Minibinder design against a probable Nocardiaceae aldolase

The surface this binder covers consists of the aldolase's N-terminal strand, a second strand further along the chain, and the helices beside them. The 65-residue starting binder pairs a strand of its own with each of those strands and rests its first helix against a leucine-rich helical patch. All structures and binding effects described here are computed, and none has been measured.

Target sequence: MTLIDLAGHHRGGPQHPTSEIDIHLGVYRSTDACAVVHAHASAAIALSLVADELPPYQQLLLGGALPVSPFAPFGTEELAESVPSALRGKNAAILAHHGSVAVGATLTNALDNILLLEWLCGMYLAAAAVGTPRALTDAQMQAMVEIAVRTNYGNP

Starting binder: MSPDMILEVAVRMLIEQAGGKEDFVFYASAYVSDDESARRFVDELRAKVREVAPELADYLDRRLQ

A model of the two together, with the target as the first chain:
């Protein structure tokens, strides 16, 4: 476990920051996230090899369709800079040939989001192995958004 | 802004996928400003790992001590 400032300086803990920390720092510098989780996620990586996005199913909590962020060499500032762009309006993103990242207001939220993304990527690949996966249309997604807004209102 | 600090940790656990259990290696971080927020980070991480991969609970307890 490592304590790090937002400039990337090691302030405590027995280990030095890894090259993966640049992804986290890029997100904190460019978004309002309070927690970040990054993974070398097998299903997300596999999806990124055959698709440009995870199409919308029921991932309203992640922001709908999730784009695959363009490839950049791991351990570079280019990779860390492209991730915040992919997270615009989203709580997770897929990193081409690298893995996935998720954000949240709490660590529990970010962990739930990255696990949901990996599950959905696995479900996409399982469906694609036996047929053409069917995504929700924009109209269907809009209807889900309208219902979510209505149900959060409580009383008419 | 002196309290702009993050804790980071790497964790390896098993998760359920379509083909069965799979290794999942992740790097988690969150803002911390004091001992309580640092403890909350550890407690939230421990709770989620116990929920998803309960067989690793004892291992994680050793890693986070």
């Amino acid at each position: 476990m490592t304590l790090i400032d937002l400039a990337g300086h090691h302030r405590g803990g027995p280990q030095h920051p890894t090259s993966e920390i640049d992804i986290h720092l890029g997100v904190y510098r460019s978004t309002d996230a309070c927690a970040v989780v990054h993974a070398h996620a097998s299903a997300a990586i596999a999806l990124s090899l055959v698709a440009d996005e995870l199409p919308p199913y029921q991932q309203l909590l992640l922001g709908g369709a999730l784009p695959v962020s363009p490839f950049a060499p791991f351990g570079t500032e280019e990779l860390a800079e492209s991730v915040p762009s992919a997270l615009r309006g989203k709580n997770a993103a897929i990193l081409a040939h690298h893995g996935s990242v998720a954000v949240g207001a709490t660590l529990t939220n970010a962990l739930d989001n990255i696990l949901l993304l990996e599950w959905l990527c696995g479900m996409y690949l399982a469906a694609a192995a036996v047929g053409t996966p069917r995504a929700l249309t924009d109209a269907q997604m809009q209807a889900m958004v309208e219902i979510a807004v209505r149900t959060n209102y409580g009383n008419p | 802004m002196s309290p702009d600090m993050i804790l980071e940790v790497a964790v390896r656990m098993l998760i359920e996928q379509a083909g069965g259990k799979e290794d999942f290696v992740f790097y988690a971080s969150a803002y911390v400003s004091d001992d309580e927020s640092a403890r909350r980070f550890v407690d939230e991480l421990r709770a989620k790992v116990r929920e998803v991969a309960p067989e690793l609970a004892d291992y994680l307890d050793r890693r986070l001590q």

Each design is compared with the parent, meaning the best sequence so far. Substitutions are always in the binder.

The first design combines Y31W and K48R. Binder Tyr31 ends the second strand against target Leu6, Tyr28 and Cys34, while Lys48 lies across target Leu111 and Leu115 and forms a salt bridge with Asp112. The pair is predicted to diminish binding. Trp31 keeps the old contacts and adds a hydrogen bond to the target Ala33 backbone. Arg48 retains the salt bridge but leaves Leu115, and binder Glu44 loses its bond to the target Thr108 side chain. A looser fit of the helix may be the cost.

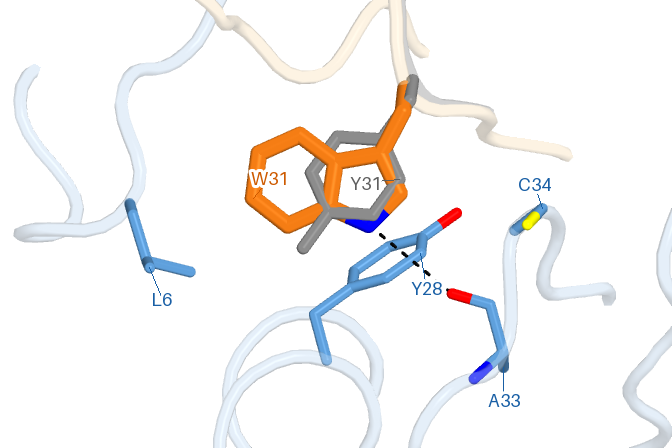
Y31W beside target Leu6, Tyr28, Ala33 and Cys34, with the old side chain gray, the new one orange and the target's residues blue. Here and below, any dashes link polar atoms that lie close in one sampled model; the text goes by what most predictions agree on, which may be fewer bonds.

Next come V25A and L45H. The backbone of Val25 bonds to target His40, and Leu45 only grazes target Leu107 and Leu111. Affinity is expected to fall sharply. The His40 bond disappears, and His45 makes only glancing contact with the target. Alanine favors strands less than valine does, and histidine is a polar neighbor for leucines, so either could be responsible.

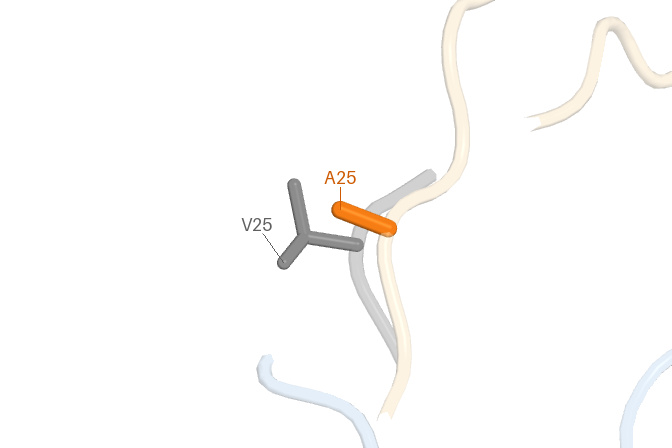
Close-up of V25A, with no target residue near enough to be drawn.

Another design pairs Q17L with F26S. Gln17 hydrogen-bonds to the backbone of target Glu118, and Phe26 sits on target Val37, Ala39 and Leu111. These substitutions are predicted to diminish binding greatly. The binder can no longer be placed with confidence, so its new contacts are unknown. Leucine cannot make glutamine's side-chain bond, and serine would leave a hydrophobic patch uncovered.

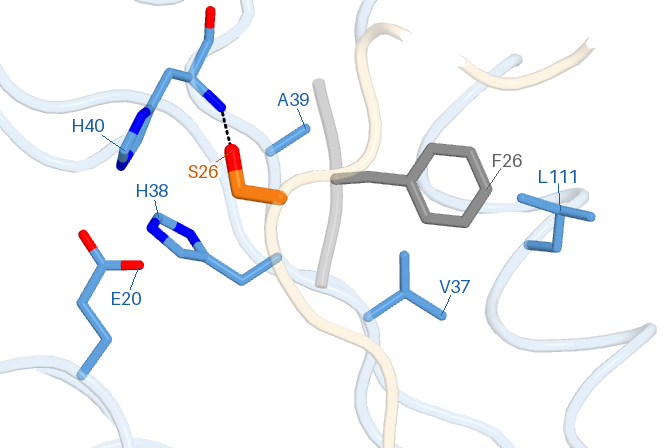
F26S with target Val37, Ala39, Leu111 and neighboring residues.

I15Y and F24P alter two residues that meet target Glu118. Ile15 rests against it, while Phe24 also reaches target Ala39, Ala41, Ile114 and Leu115. This design is expected to reduce affinity. Neither new residue holds a steady contact, and binder Gln17 lets go of Glu118. Proline removes the aromatic ring and suits a strand poorly, which plausibly loosens this end of the interface.

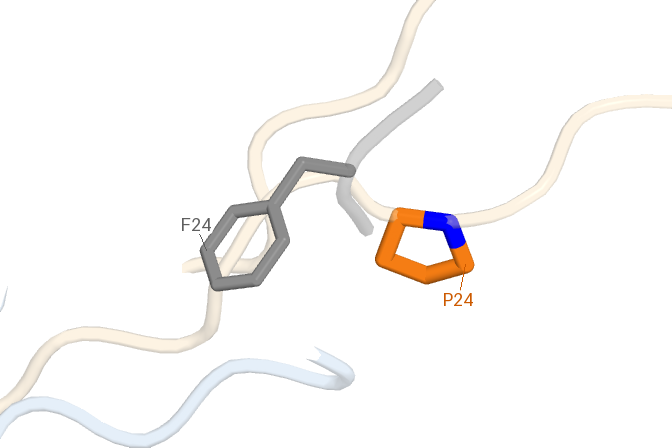
F24P, with the old binder laid onto the new pose and no target residue within drawing distance.

D4N and E8L lie near the binder's N-terminus. Asp4 touches target Leu6, and Glu8 pairs its backbone with target Thr2 while leaning on Ile21. Together they are predicted to boost binding, and this design becomes the parent. Asn4 gains a backbone hydrogen bond with Leu6. Leu8 keeps the old contacts and adds target His16 and His24, against which binder Tyr27 now also packs. Leucine probably suits this partly hydrophobic spot better than a carboxylate, though the two substitutions may share the credit.

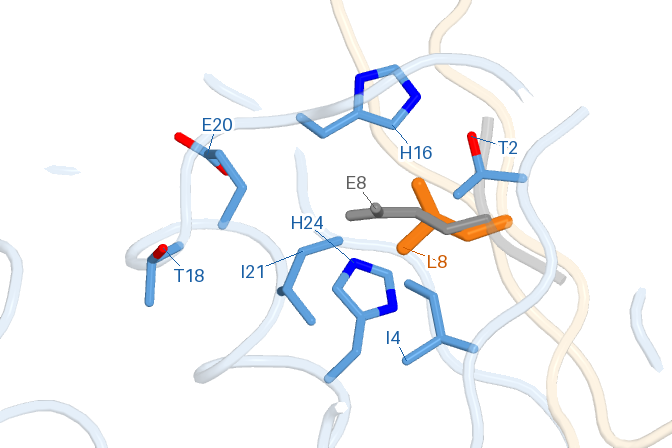
E8L among target Thr2, His16, Ile21, His24 and their neighbors.

S29E and E44D are tried on that parent. Ser29 hydrogen-bonds to target His24 and Tyr28 and pairs with the Val36 backbone. Glu44 bonds to the backbone of target Leu107 and Thr108 and to the Thr108 side chain. The design is predicted to diminish binding severely. The binder adopts a different pose, with neither new residue in steady contact. Glutamate may be too large for the serine's niche, and aspartate too short to reach the target helix.

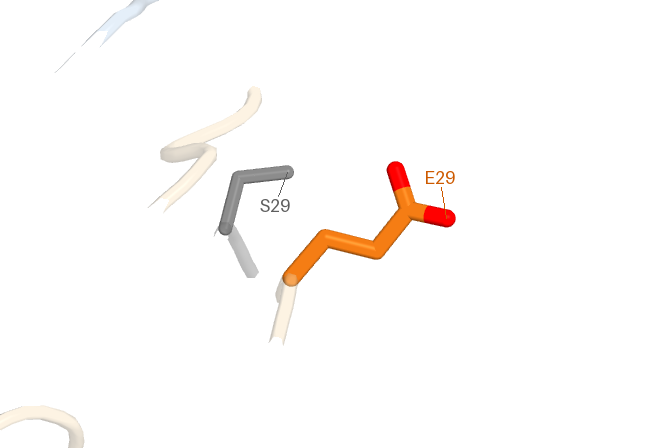
S29E, with the old binder superimposed on the new pose and no target residue close enough to show.

The following design carries N4Q and F41L. Asn4 pairs with target Leu6, and Phe41 spans target Met1 and Leu107. Here the expectation is reduced affinity. Gln4 does what Asn4 did, but Leu41 reaches only Leu107, and binder Glu44 and Lys48 give up contacts with target Leu107 and Leu115, respectively. This suggests that the larger ring helps seat the binder's helix.

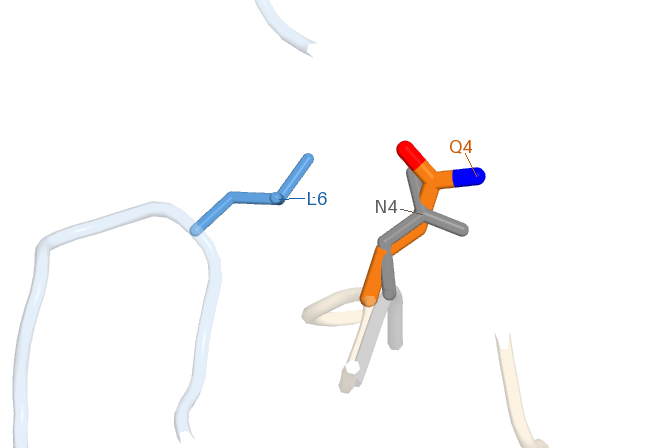
N4Q next to target Leu6.

L8G, Q17E, Y31E and E44D arrive together. In the parent, Leu8 packs against target His16, Ile21 and His24, Gln17 bonds to Glu118, Tyr31 covers Leu6, Tyr28 and Cys34, and Glu44 holds Leu107 and Thr108. The set is expected to reduce affinity drastically. The pose changes, Gly8 pairs with target His38 instead of Thr2, and the other new residues find no stable partner. With so many anchors altered, no single cause can be picked out.

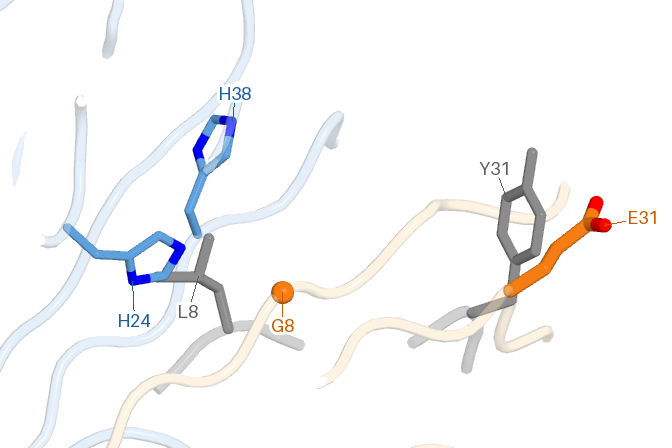
L8G and Y31E with target His24 and His38, the old binder laid onto the new pose.

Then come Y27L and E51P. Tyr27 lies against target His16, Glu20 and His24 and pairs its backbone with His38, whereas Glu51 has no lasting target contact. Binding is predicted to diminish steeply. Leu27 keeps Glu20 and the His38 pairing but loses His16 and His24. Leucine may be a poor match for these polar neighbors, though proline could also disrupt the binder's first helix.

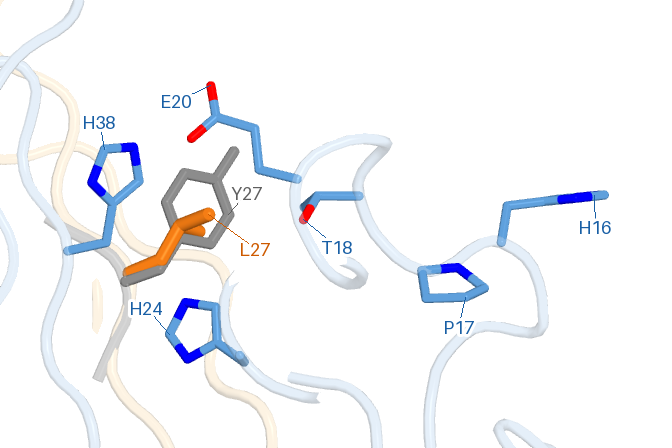
Y27L with target His16, Glu20, His24, His38 and nearby residues.

Y31R is paired with L56S. Tyr31 still contacts target Leu6, Tyr28 and Cys34, and Leu56, in the second helix, makes no steady contact. This combination is expected to enhance affinity and is carried forward as the parent. Arg31 gives up Leu6 but stays on Tyr28 and Cys34, and it hydrogen-bonds to the backbone of both Tyr28 and Ala33. Ser56 remains off the interface. Arginine's reach toward backbone carbonyls is a likely explanation, since tryptophan bonded to Ala33 but not Tyr28, although an indirect effect of Ser56 is possible.

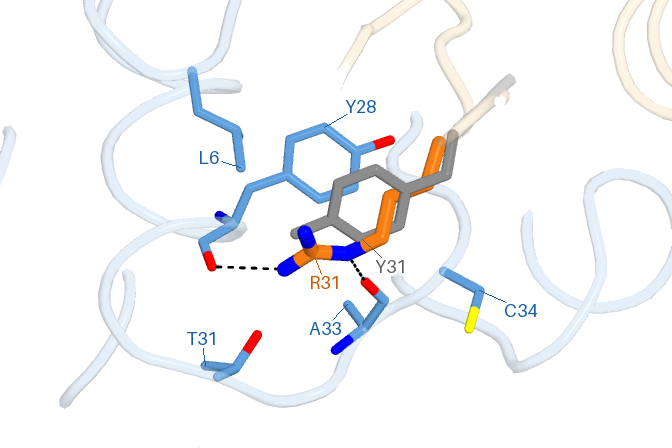
Y31R near target Leu6, Tyr28, Thr31, Ala33 and Cys34.

A10K and R63K change Ala10, which just brushes target His16, and Arg63, which has no consistent partner. Predicted binding is essentially unchanged, so the parent stays. Lys10 also only brushes His16 and Lys63 finds no partner, as one might expect of peripheral positions.

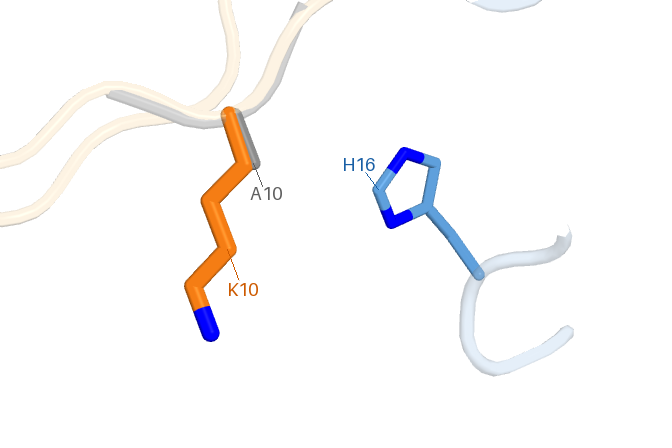
A10K alongside target His16.

R63K returns with Y27S, which replaces the ring lying on target His16, Glu20 and His24. Affinity is expected to stay about level, and the parent is kept. Ser27 gives up that packing but hydrogen-bonds to His24 and preserves the backbone pairing with His38, while Lys63 again has no steady contact. The polar bond may compensate for the missing ring.

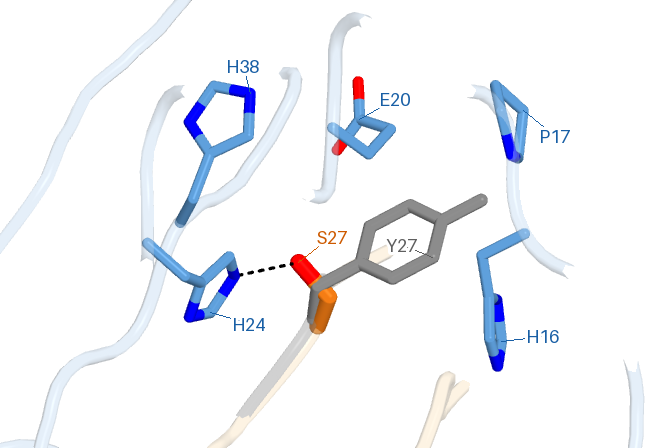
Y27S with target His16, Pro17, Glu20, His24 and His38.

A broader design combines L7Y, Y27I, E44S and K48F. Leu7 rests on target Met1 and Leu3, Tyr27 on His16, Glu20 and His24, Glu44 bonds to Leu107 and Thr108, and Lys48 bridges to Asp112. These are predicted to diminish binding by a wide margin. Tyr7 keeps the old contacts, Ile27 loses His16, Ser44 scarcely reaches the target, and Phe48 covers target Leu111 and Leu115 without a salt bridge. Binder Val25 also unpairs from target His40. Losing the helix's polar anchors probably contributes.

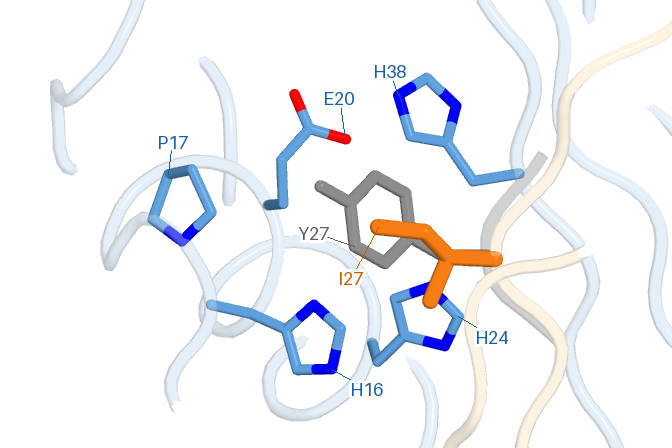
Y27I with target His16, Pro17, Glu20, His24 and His38.

Y27S appears again, now with V42R. Tyr27 has the same histidine and glutamate neighbors, and Val42 touches target Met1. No appreciable change in affinity is expected, and the parent stands. Ser27 hydrogen-bonds to both Glu20 and His24 of the target, and Arg42 still rests on Met1, presumably through its aliphatic stem. The gains and losses appear to balance.

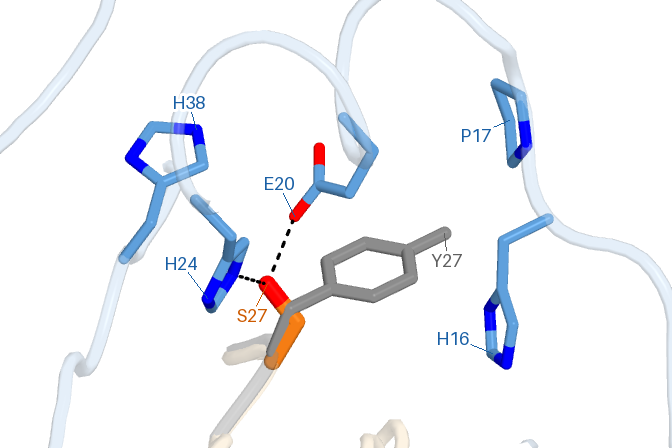
Y27S, from the design with V42R, beside target His16, Glu20, His24 and His38.

Y27S, V42R and R63K are then joined by A57L. Tyr27 and Val42 start from the contacts just described, and neither Ala57 nor Arg63 steadily touches the target. The combination is predicted to boost binding and becomes the parent. Ser27 again bonds to target Glu20 and His24, and Arg42 stays on Met1. Lys63 now forms a backbone hydrogen bond with Met1, and binder Leu45 shifts from target Leu107 to Leu111. Leu57 makes no steady contact. It may adjust how the binder's helices pack, but it is never tested alone, so the gain belongs to the set.

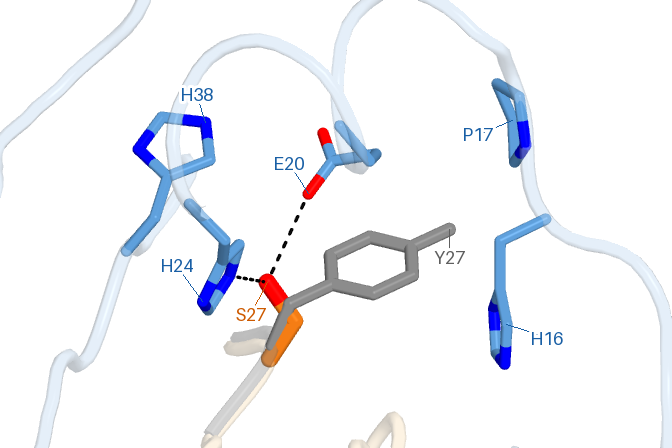
Y27S, from the design that includes A57L, with target His16, Glu20, His24 and His38.

I6L and F26N affect both binder strands. Ile6 pairs with the target Ile4 backbone and touches Tyr28, while Phe26 covers target Val37, Ala39 and Leu111. The pair is expected to reduce affinity. Leu6 adds packing against target Ile4 and Leu6. Asn26 forms bonds with the target His38 and His40 backbone but abandons Val37 and Leu111, and binder Gln17 loses its bond to Glu118. As with serine here, a small polar residue seems unable to replace the ring's hydrophobic coverage.

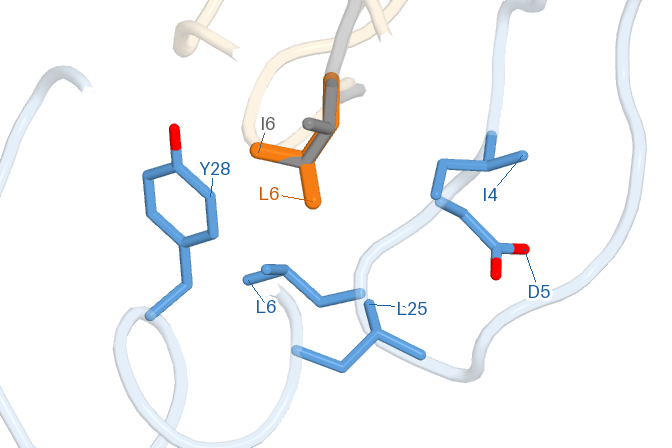
I6L with target Ile4, Asp5, Leu6, Leu25 and Tyr28.

The best design overall therefore carries D4N, E8L, Y27S, Y31R, V42R, L56S, A57L and R63K. It is predicted to bind far better than the starting binder, with a confidently modelled interface.

Its sequence: MSPNMILLVAVRMLIEQAGGKEDFVFSASARVSDDESARRFRDELRAKVREVAPESLDYLDRKLQ

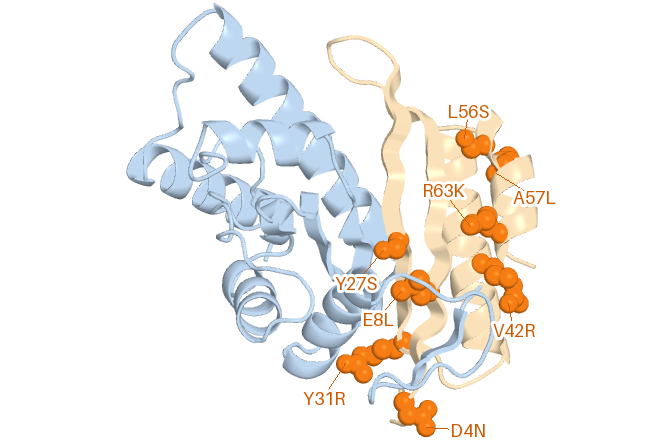
The whole final complex, with the target pale blue, the binder pale orange and the side chains that differ from the start as orange spheres.

For this target, the predictions favor intact backbone pairing along both strands, from binder positions 4 to 8 and 25 to 31. They favor aromatic rings at binder positions 24 and 26, over the hydrophobic surface around target Ala39, Leu111 and Leu115, and at 41, between target Met1 and Leu107. Leucine suits position 8, beside target Ile21. Around target His24 and Tyr28, the preferred binder residues can hydrogen-bond: serine or tyrosine at 27, serine at 29 and arginine at 31. The best design also retains Gln17 against target Glu118, Glu44 reaching Leu107 and Thr108, and Lys48 paired with Asp112.

The predictions disfavor proline within the binder's strands or first helix, small polar replacements for Phe26, aliphatic residues at 27, glutamate at 29 or 31, and shorter side chains at 44. Because the substitutions are always tried in groups, each of these preferences is an inference from combined effects.